Target, acyl carrier protein from Hanseniaspora: MFRQIARLSTQQFRQPLTRLAYTPARFYATKQELVSDKLNDIVKTFVEEKGIKLPTALNDNMKLNEDLKLDSLDKVELIVAIEEEFELEINDEASDSFENLSQIKTFLNEKS
Starting binder, an 80-residue minibinder: SLREEVKKLFPVLREIYKRLKKGNIDKLKEFAKDDPMEREIVELVLKLLKKDGLSPEEAIVATLRIIIRRWRRKRRKKND

Folding the sequences together gives this model.
């Protein structure tokens, strides 16, 4: 596979032009993609159970309070759901530091 | 499971928070008069408000976190 240039490319994690080519990476999700997909599923289910309607599909820049409409109590419940699915404990200081989905995903990738 | 326990607590804590935002402290005791679990939760929230000087939002979050820590402590003892 001559896609080694992706490591030297200025393209970030988005690779729209490479989606047309058949590559081995399409058979195996990266650890980062698995964590991201799992968290997205948890958050989507959680928001739906709360009856919260989102204006767009989930993206990493969404803020927990402003975009997902979660108050402080909702955030604690979401963290518990994440802890159970990922089988880890998230201390209160880390939990309070999360403003958006990207920060949660970064934390989970560092711990998993 | 902890997630199921938190789901049971959430409506109670949400109702307590709603009443605290309206300044209805007397109605908190009325809300929980018939349920020992709800009464214990209300008493913990009131303690945090009065003795620790927490805001209503802070007291509710701290209450939930205290209950979670107690549940986890019991789980570890049971597994010993």
């Amino acid at each position: 596979m001559f896609r080694q240039i992706a490591r030297l490319s200025t393209q970030q994690f988005r690779q729209p032009l490479t989606r047309l080519a058949y590559t081995p990476a399409r058979f195996y999700a990266t650890k980062q993609e698995l964590v991201s997909d799992k968290l997205n599923d948890i958050v989507k289910t959680f928001v739906e159970e709360k009856g919260i309607k989102l204006p767009t599909a989930l993206n990493d820049n969404m803020k927990l309070n402003e975009d997902l409409k979660l108050d402080s109590l909702d955030k604690v419940e979401l963290i518990v759901a994440i802890e159970e699915e990922f089988e880890l404990e998230i201390n209160d200081e880390a939990s309070d530091s999360f403003e958006n989905l990207s920060q949660i995903k970064t934390f989970l990738n560092e711990k998993s | 499971s902890l997630r199921e326990e938190v789901k049971k607590l959430f409506p109670v804590l949400r109702e307590i928070y709603k009443r605290l935002k309206k300044g209805n402290i007397d109605k908190l005791k009325e809300f929980a008069k018939d349920d020992p679990m709800e009464r214990e939760i209300v008493e913990l929230v009131l303690k945090l408000l009065k003795k620790d000087g927490l805001s209503p939002e802070e007291a509710i979050v701290a209450t939930l976190r205290i209950i979670i820590r107690r549940w986890r402590r019991k789980r570890r003892k049971k597994n010993d």

Acyl carrier proteins ferry growing acyl chains during fatty acid synthesis. The surface targeted here is strongly acidic, with Glu49, Asp71, Asp74, Glu77, Glu83, Glu84, Asp92 and Asp96 arranged around a hydrophobic strip made of Leu73, Val76, Val80 and Ala81. Lys50 is the one basic residue in the patch.

The binder meets this surface with its first and fourth helices. In the starting model, Phe10, Leu13, Ile60 and Leu64 cover target Leu73, while Leu2 and Val6 rest against Val80. Around them, binder Lys7 pairs with Glu49, Arg14 with Asp71 and Asp74, Arg65 with Asp92 and Asp96, Arg69 with Asp92, and Arg72 with Glu83 and Glu89. Binder Glu57 hydrogen-bonds to target Ser72. Structures and outcomes alike are computed, with a model judging each interface; nothing here is measured.

The first design carries a single mutation, Asp34Arg, and is predicted to bind about as well as the parent sequence, which stays in place. Position 34 lies in a binder loop and has no steady contact with the target before or after the change. Reversing a charge this far from the interface probably leaves the contacts that matter alone.

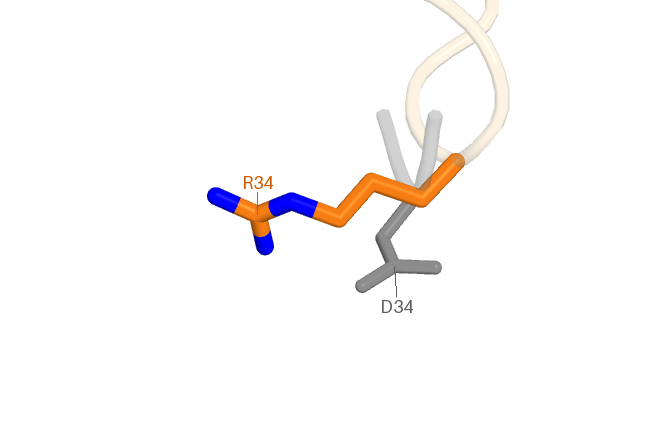
Close-up of Asp34Arg, with the old side chain in gray and the new one in orange; no target residue (blue elsewhere) is close enough to be drawn. Throughout, dashed lines are the polar contacts of just the one model drawn; the text counts only contacts that most of the models share.

Val6His + Arg14Lys comes next, both on helix 1. The pair is level with the parent sequence as a predicted binder, and the parent is kept. Val6 had packed on target Glu77 and Val80, and His6 holds neither steadily. Lys14 keeps everything Arg14 had: salt bridges to Asp71 and Asp74, packing on Leu73, and an awkward closeness to Lys50. Lysine likely serves here because it carries the same positive charge.

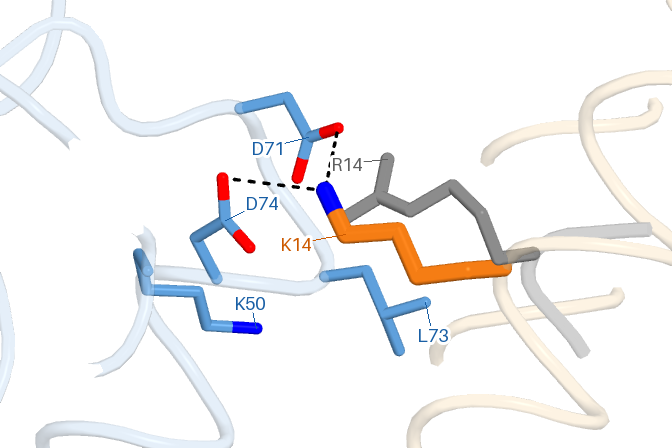
Close-up of Arg14Lys, with target residues Lys50, Asp71, Leu73 and Asp74.

The design with Ser1His + Arg14Tyr + Arg69Tyr is a far poorer predicted binder, so the parent sequence stands. The model finds no reliable placement for it, which means no new contacts can be read. What can be said is that Arg14 had bridged Asp71 and Asp74, and Arg69 had bridged Asp92. Tyrosine is neutral and cannot replace those charge pairs, a plausible cause, though the three mutations are not separated.

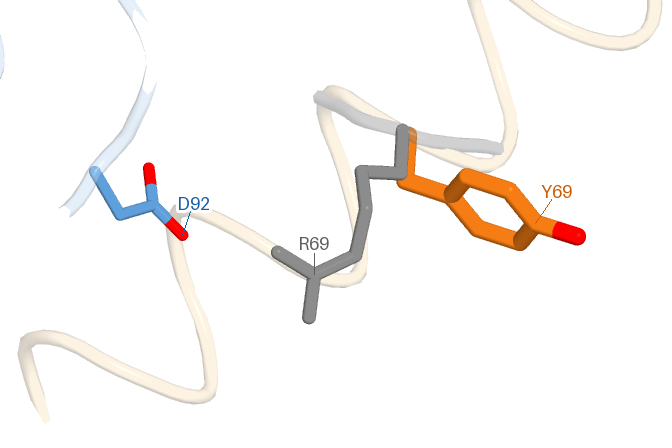
Close-up of Arg69Tyr, the variant laid onto the earlier design's pose, with target residue Asp92.

Leu2Tyr + Arg3Met + Tyr17Arg, all on helix 1, is a better predicted binder and becomes the new parent sequence. Tyr2 packs on target Glu84, where Leu2 had packed on Val80 and hydrogen-bonded to Glu84 through its backbone. Met3 gives up Arg3's salt bridge to Glu85 but packs on Val80, Ala81 and Glu84. Arg17 forms a salt bridge with Asp71, where Tyr17 had no steady contact. Binder Arg75 also now pairs with Glu84. A greasy side chain beside Val80 and Ala81 and a positive one beside Asp71 both suit their surroundings, but the gain belongs to the trio, not to any one member.

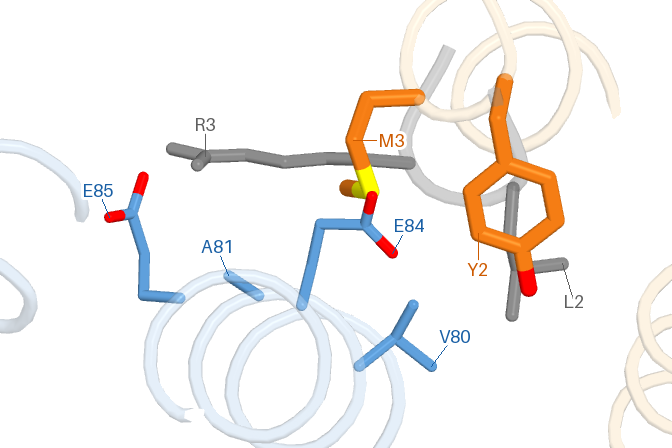
Close-up of Arg3Met and Leu2Tyr, with target residues Val80, Ala81, Glu84 and Glu85.

On helix 4, Arg72Lys + Arg75Glu gives a poorer predicted binder, and the parent sequence is retained. Lys72 still bridges target Glu83. Glu75 has no steady contact, whereas Arg75 had bridged Glu84; the salt bridge between binder Lys7 and Glu49 disappears too. Putting a negative charge near an acidic stretch is the likelier fault, but this design alone cannot show it.

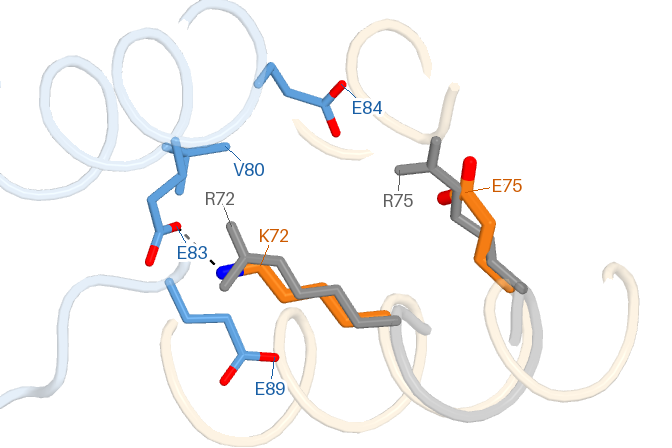
Close-up of Arg72Lys and Arg75Glu, with target residues Val80, Glu83, Glu84 and Glu89.

Arg72Lys on its own is on a par with the parent sequence in predicted binding, and the parent remains. Lys72 again bridges Glu83, as expected when one basic residue replaces another, although binder Leu13 loses its packing on Leu73. Since this mutation alone costs nothing noticeable, suspicion in the previous design shifts to Arg75Glu, or to the two acting together.

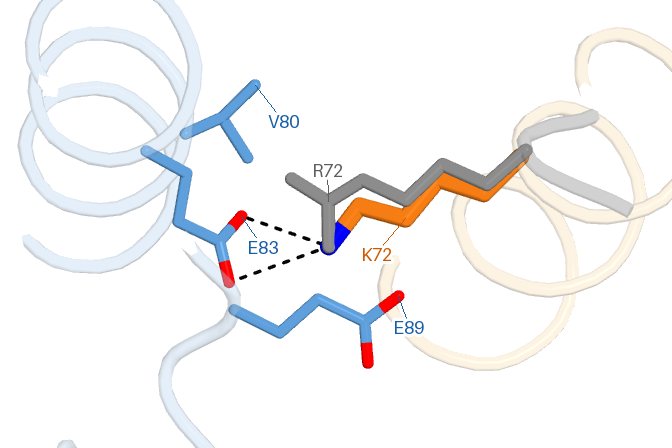
Close-up of Arg72Lys, with target residues Val80, Glu83 and Glu89.

With Phe10Leu + Ile60Met + Arg75Glu, predicted binding is essentially unchanged, and the parent sequence carries on. Leu10 keeps Phe10's packing on Leu73 and Glu77, and Met60 still packs on Leu73, so these hydrophobic swaps preserve their contacts. Glu75 again loses the bridge to Glu84, yet this time there is no visible penalty. Either the other two mutations compensate, or the cost of Arg75Glu depends on its surroundings.

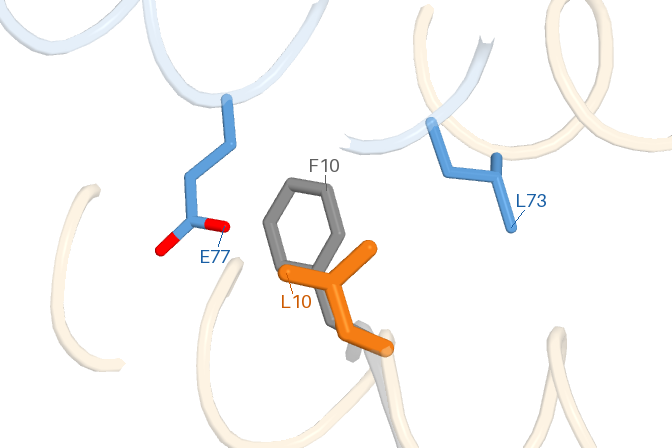
Close-up of Phe10Leu, with target residues Leu73 and Glu77.

Arg14His + Arg72Trp + Arg75Ala is a poorer predicted binder, leaving the parent sequence unchanged. His14 only grazes Leu73 and loses the bridges to Asp71 and Asp74. Trp72 packs on Glu83 but cannot form a salt bridge with it, and Ala75 reaches nothing. Three salt-bridging arginines have gone from an interface facing acidic residues, and that shared loss probably explains the result better than any single position.

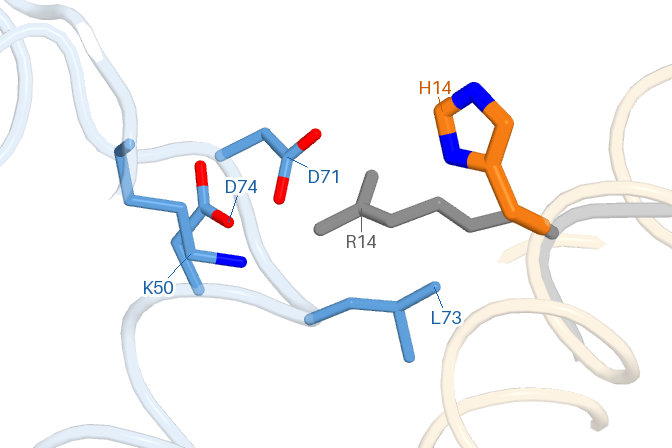
Close-up of Arg14His, with target residues Lys50, Asp71, Leu73 and Asp74.

Tyr2Glu + Arg17Tyr + Arg65Tyr yields a far poorer predicted binder, and the parent sequence is kept. The model cannot place this variant with confidence, so only the lost starting points are known. Tyr2 had packed on Glu84, Arg17 had bridged Asp71, and Arg65 had bridged Asp92 and Asp96 while hydrogen-bonding to Ser95. Two positive charges are removed and a negative one added against an acidic surface, which likely weakens the attraction.

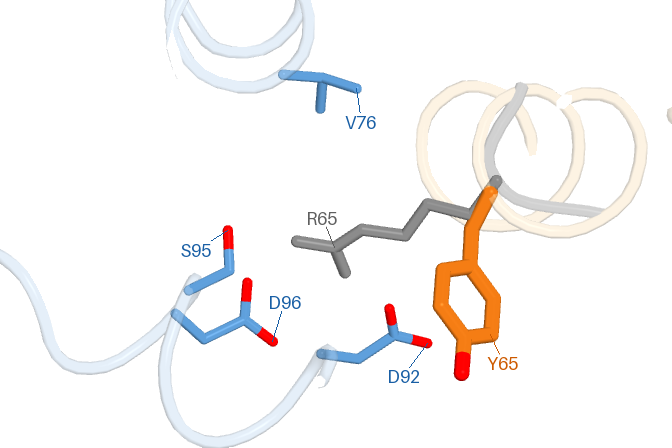
Close-up of Arg65Tyr, the variant laid onto the earlier design's pose, with target residues Val76, Asp92, Ser95 and Asp96.

Tyr2Glu + Val6Ala + Arg14Asn is likewise a far poorer predicted binder; the parent sequence does not change. Here the model does show the interface. Glu2 sits near target Glu83, like charge against like, and binder Arg75 loses its bridge to Glu84. Asn14 touches Leu73 only lightly and has no salt bridge, while Ala6 makes no steady contact. Repulsion at position 2 and lost charge at position 14 are both reasonable suspects, and the design does not divide the blame.

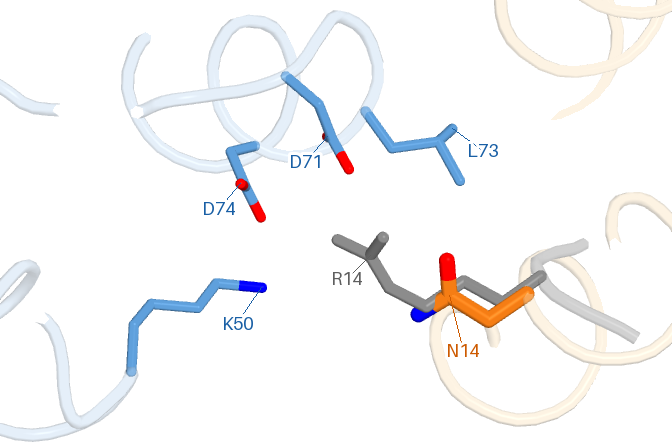
Close-up of Arg14Asn, with target residues Lys50, Asp71, Leu73 and Asp74.

Lys7Tyr + Glu57Arg is a far poorer predicted binder, and the parent sequence stays. No dependable placement emerges. In the parent, Lys7 pairs with target Glu49, and Glu57 both packs on and hydrogen-bonds to Ser72. Neutral tyrosine cannot keep the first pairing, but how much each mutation contributes is unknown.

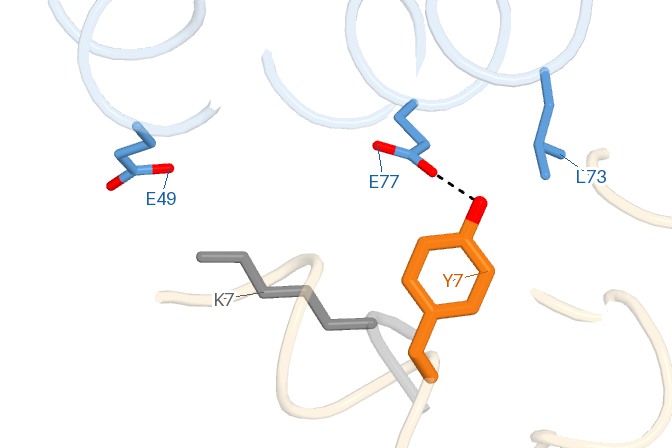
Close-up of Lys7Tyr, with target residues Glu49, Leu73 and Glu77.

Val6Ile + Lys7Ile is a poorer predicted binder, so the parent sequence holds. Ile6 packs on Val80 more firmly than Val6 did. Ile7, however, has no charge to offer Glu49 and merely brushes Glu77. The small hydrophobic gain apparently does not repay the lost salt bridge, though the two changes were made together.

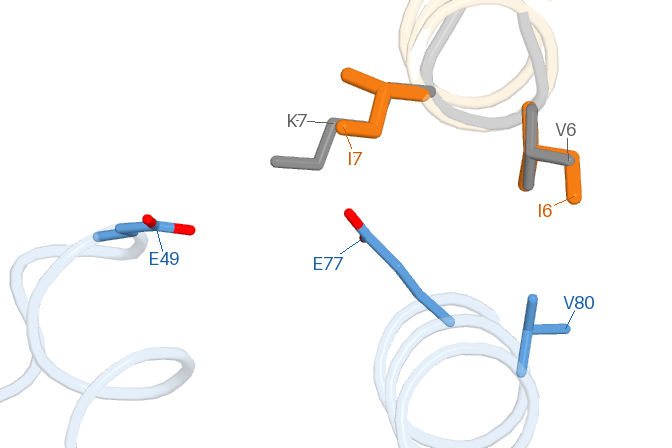
Close-up of Lys7Ile and Val6Ile, with target residues Glu49, Glu77 and Val80.

Arg14Lys + Arg75Leu is a poorer predicted binder, and the parent sequence remains. Lys14 keeps its bridge to Asp74 but loses the one to Asp71 and the packing on Leu73. Leu75 has no steady contact and gives up the bridge to Glu84. Less charge pairing with the acidic surface is the likely theme, with the share of each mutation unresolved.

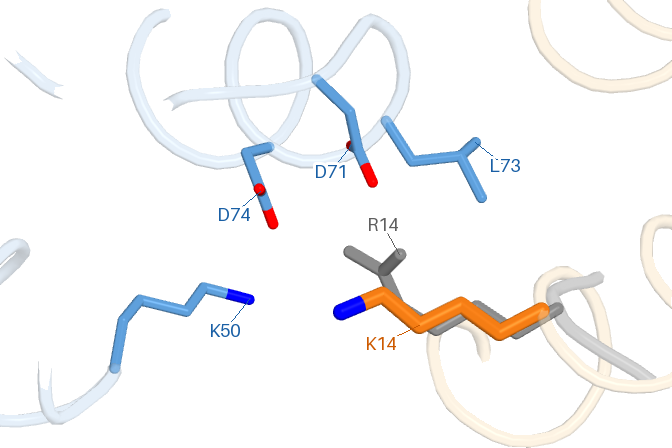
Close-up of Arg14Lys, with target residues Lys50, Asp71, Leu73 and Asp74.

Tyr2Phe + Arg14Lys is a better predicted binder and takes over as the parent sequence. Phe2 packs on Glu84 just as Tyr2 did, so the ring is kept and only its hydroxyl is lost. Lys14 shows no steady salt bridge in this model, only its closeness to Lys50. Elsewhere, Arg72 adds a bridge to Glu84 and Arg65 packs on Val76. Those gains may help, but the contacts at the two mutated positions do not themselves explain the improvement.

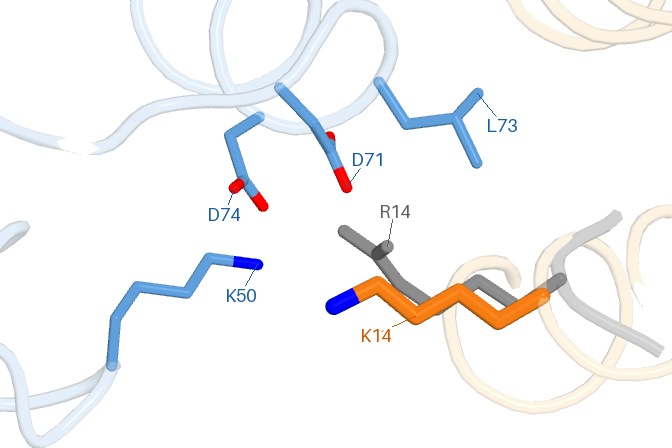
Close-up of Arg14Lys, with target residues Lys50, Asp71, Leu73 and Asp74.

Met3His + Arg65Ile + Ile68Trp is a far poorer predicted binder, and the parent sequence is kept. The binder shifts on the target. His3 gains a hydrogen bond to Glu83, and Trp68 packs on Val76, Val80 and Glu83, more than Ile68's contact with Val80 alone. But Ile65 barely meets Val76 and loses the bridges to Asp92 and Asp96 and the hydrogen bond to Ser95. Phe2 leaves Glu84, and Leu13 leaves Leu73. Loss of Arg65's charge and the bulk of Trp68 may both contribute.

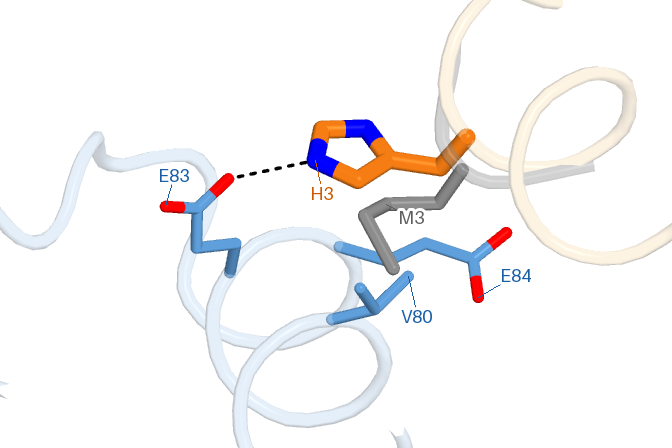
Close-up of Met3His, the old binder laid onto the new pose, with target residues Val80, Glu83 and Glu84.

Phe10Asn + Val61Met + Ile68Leu matches the parent sequence in predicted binding, and the parent is retained. Asn10 still packs on Leu73 and adds hydrogen bonds to Asp74 and Glu77. Met61 packs on Ser72 and also Leu73, and Leu68 keeps Val80. Lys14 regains Asp71 and Leu73, and Arg17 hydrogen-bonds to Ser72. Against this, Met3 loses Glu84, Glu57 its packing on Ser72, and Arg65 its packing on Val76. Gains and losses may simply offset each other.

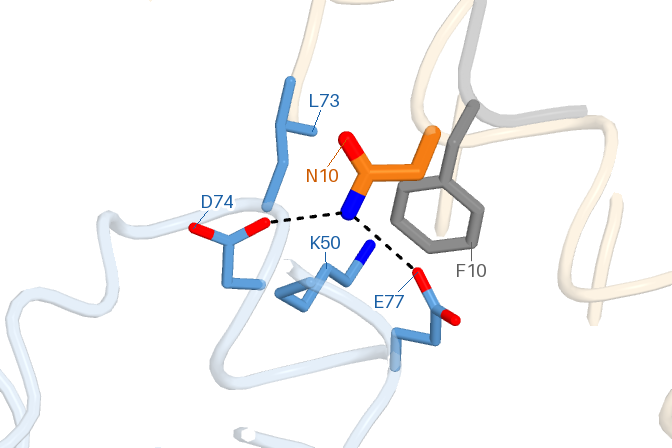
Close-up of Phe10Asn, with target residues Lys50, Leu73, Asp74 and Glu77.

Met3Val, alone, is neither a better nor a poorer predicted binder, and the parent sequence stays. Val3 keeps the packing on Ala81 and Glu84 but not on Val80, which Phe2 now covers. Both side chains are hydrophobic, which probably makes the exchange easy.

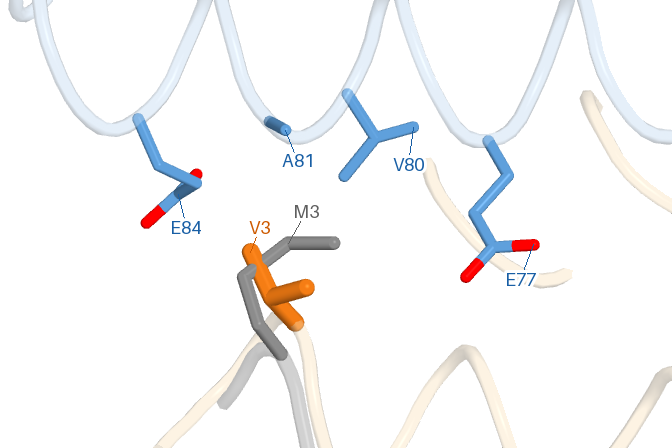
Close-up of Met3Val, with target residues Glu77, Val80, Ala81 and Glu84.

Phe10Val, also alone, is a better predicted binder and becomes the parent sequence. Val10 packs on Glu77 but drops Phe10's contact with Leu73. Lys14 now bridges Asp71 and packs on Leu73, and Arg17 hydrogen-bonds to Ser72. The smaller side chain may leave room for these neighbors. Still, the same gains accompanied Asn10 without an improvement, so they are not a full explanation.

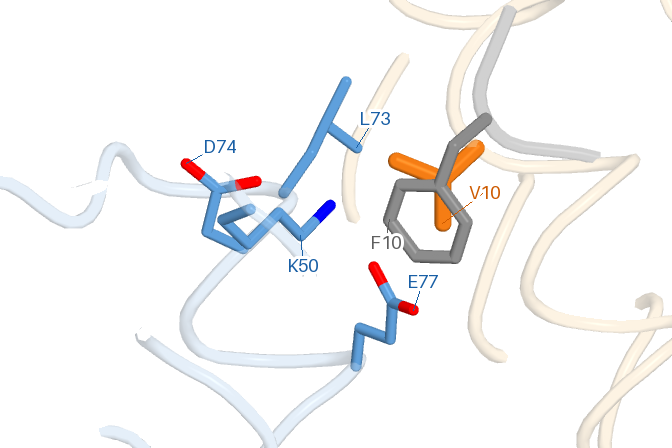
Close-up of Phe10Val, with target residues Lys50, Leu73, Asp74 and Glu77.

This last design is the best of the run, a far better predicted binder than the starting one, from which it differs by Leu2Phe, Arg3Met, Phe10Val, Arg14Lys and Tyr17Arg: SFMEEVKKLVPVLKEIRKRLKKGNIDKLKEFAKDDPMEREIVELVLKLLKKDGLSPEEAIVATLRIIIRRWRRKRRKKND

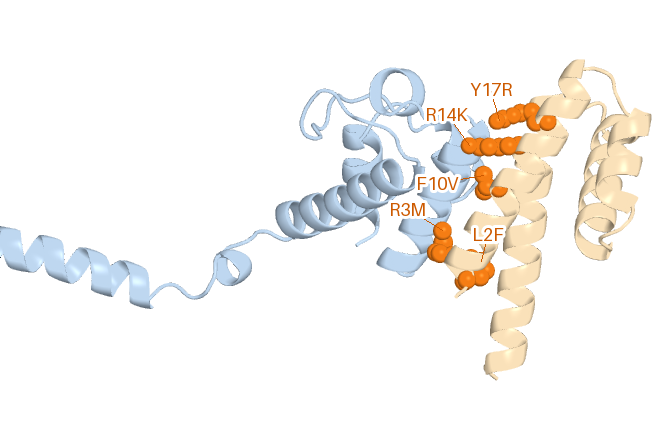
The whole final complex, target in pale blue and binder in pale orange, with the side chains that differ from the start as orange spheres.

Taken together, the predictions favor a binder that lays a hydrophobic seam along Leu73, Val76 and Val80 and surrounds it with positive charge. Leu13, Ile60, Val61, Leu64 and Ile68 form most of that seam. Conservative swaps at 60, 61 and 68 appear in designs that hold level, while Leu13 and Leu64 were never varied. Position 3 accepts methionine or valine beside Ala81 and Glu84. Position 2 does well with an aromatic ring against Glu84, and glutamate there appears only in far poorer designs. At position 10, valine is the one change shown by itself to help; leucine and asparagine, each tested in company, merely hold level.

The charged rim needs basic side chains. Position 14 tolerates lysine in place of arginine, whereas tyrosine, histidine and asparagine occur only in poorer designs. Arg17 by Asp71, Arg65 by Asp92 and Asp96, and Lys7 by Glu49 look worth keeping, though each was changed only alongside other residues. The same caution applies to Arg69 and Glu57. Position 72 takes lysine without loss. Arg75 is less certain: replacing it usually accompanies a poorer prediction, but not always.

What to avoid, then, is negative charge facing Glu83 and Glu84, and neutral residues replacing several of the basic ones at once. Position 6 gives no clear lesson, and position 34 lies too far away to matter much.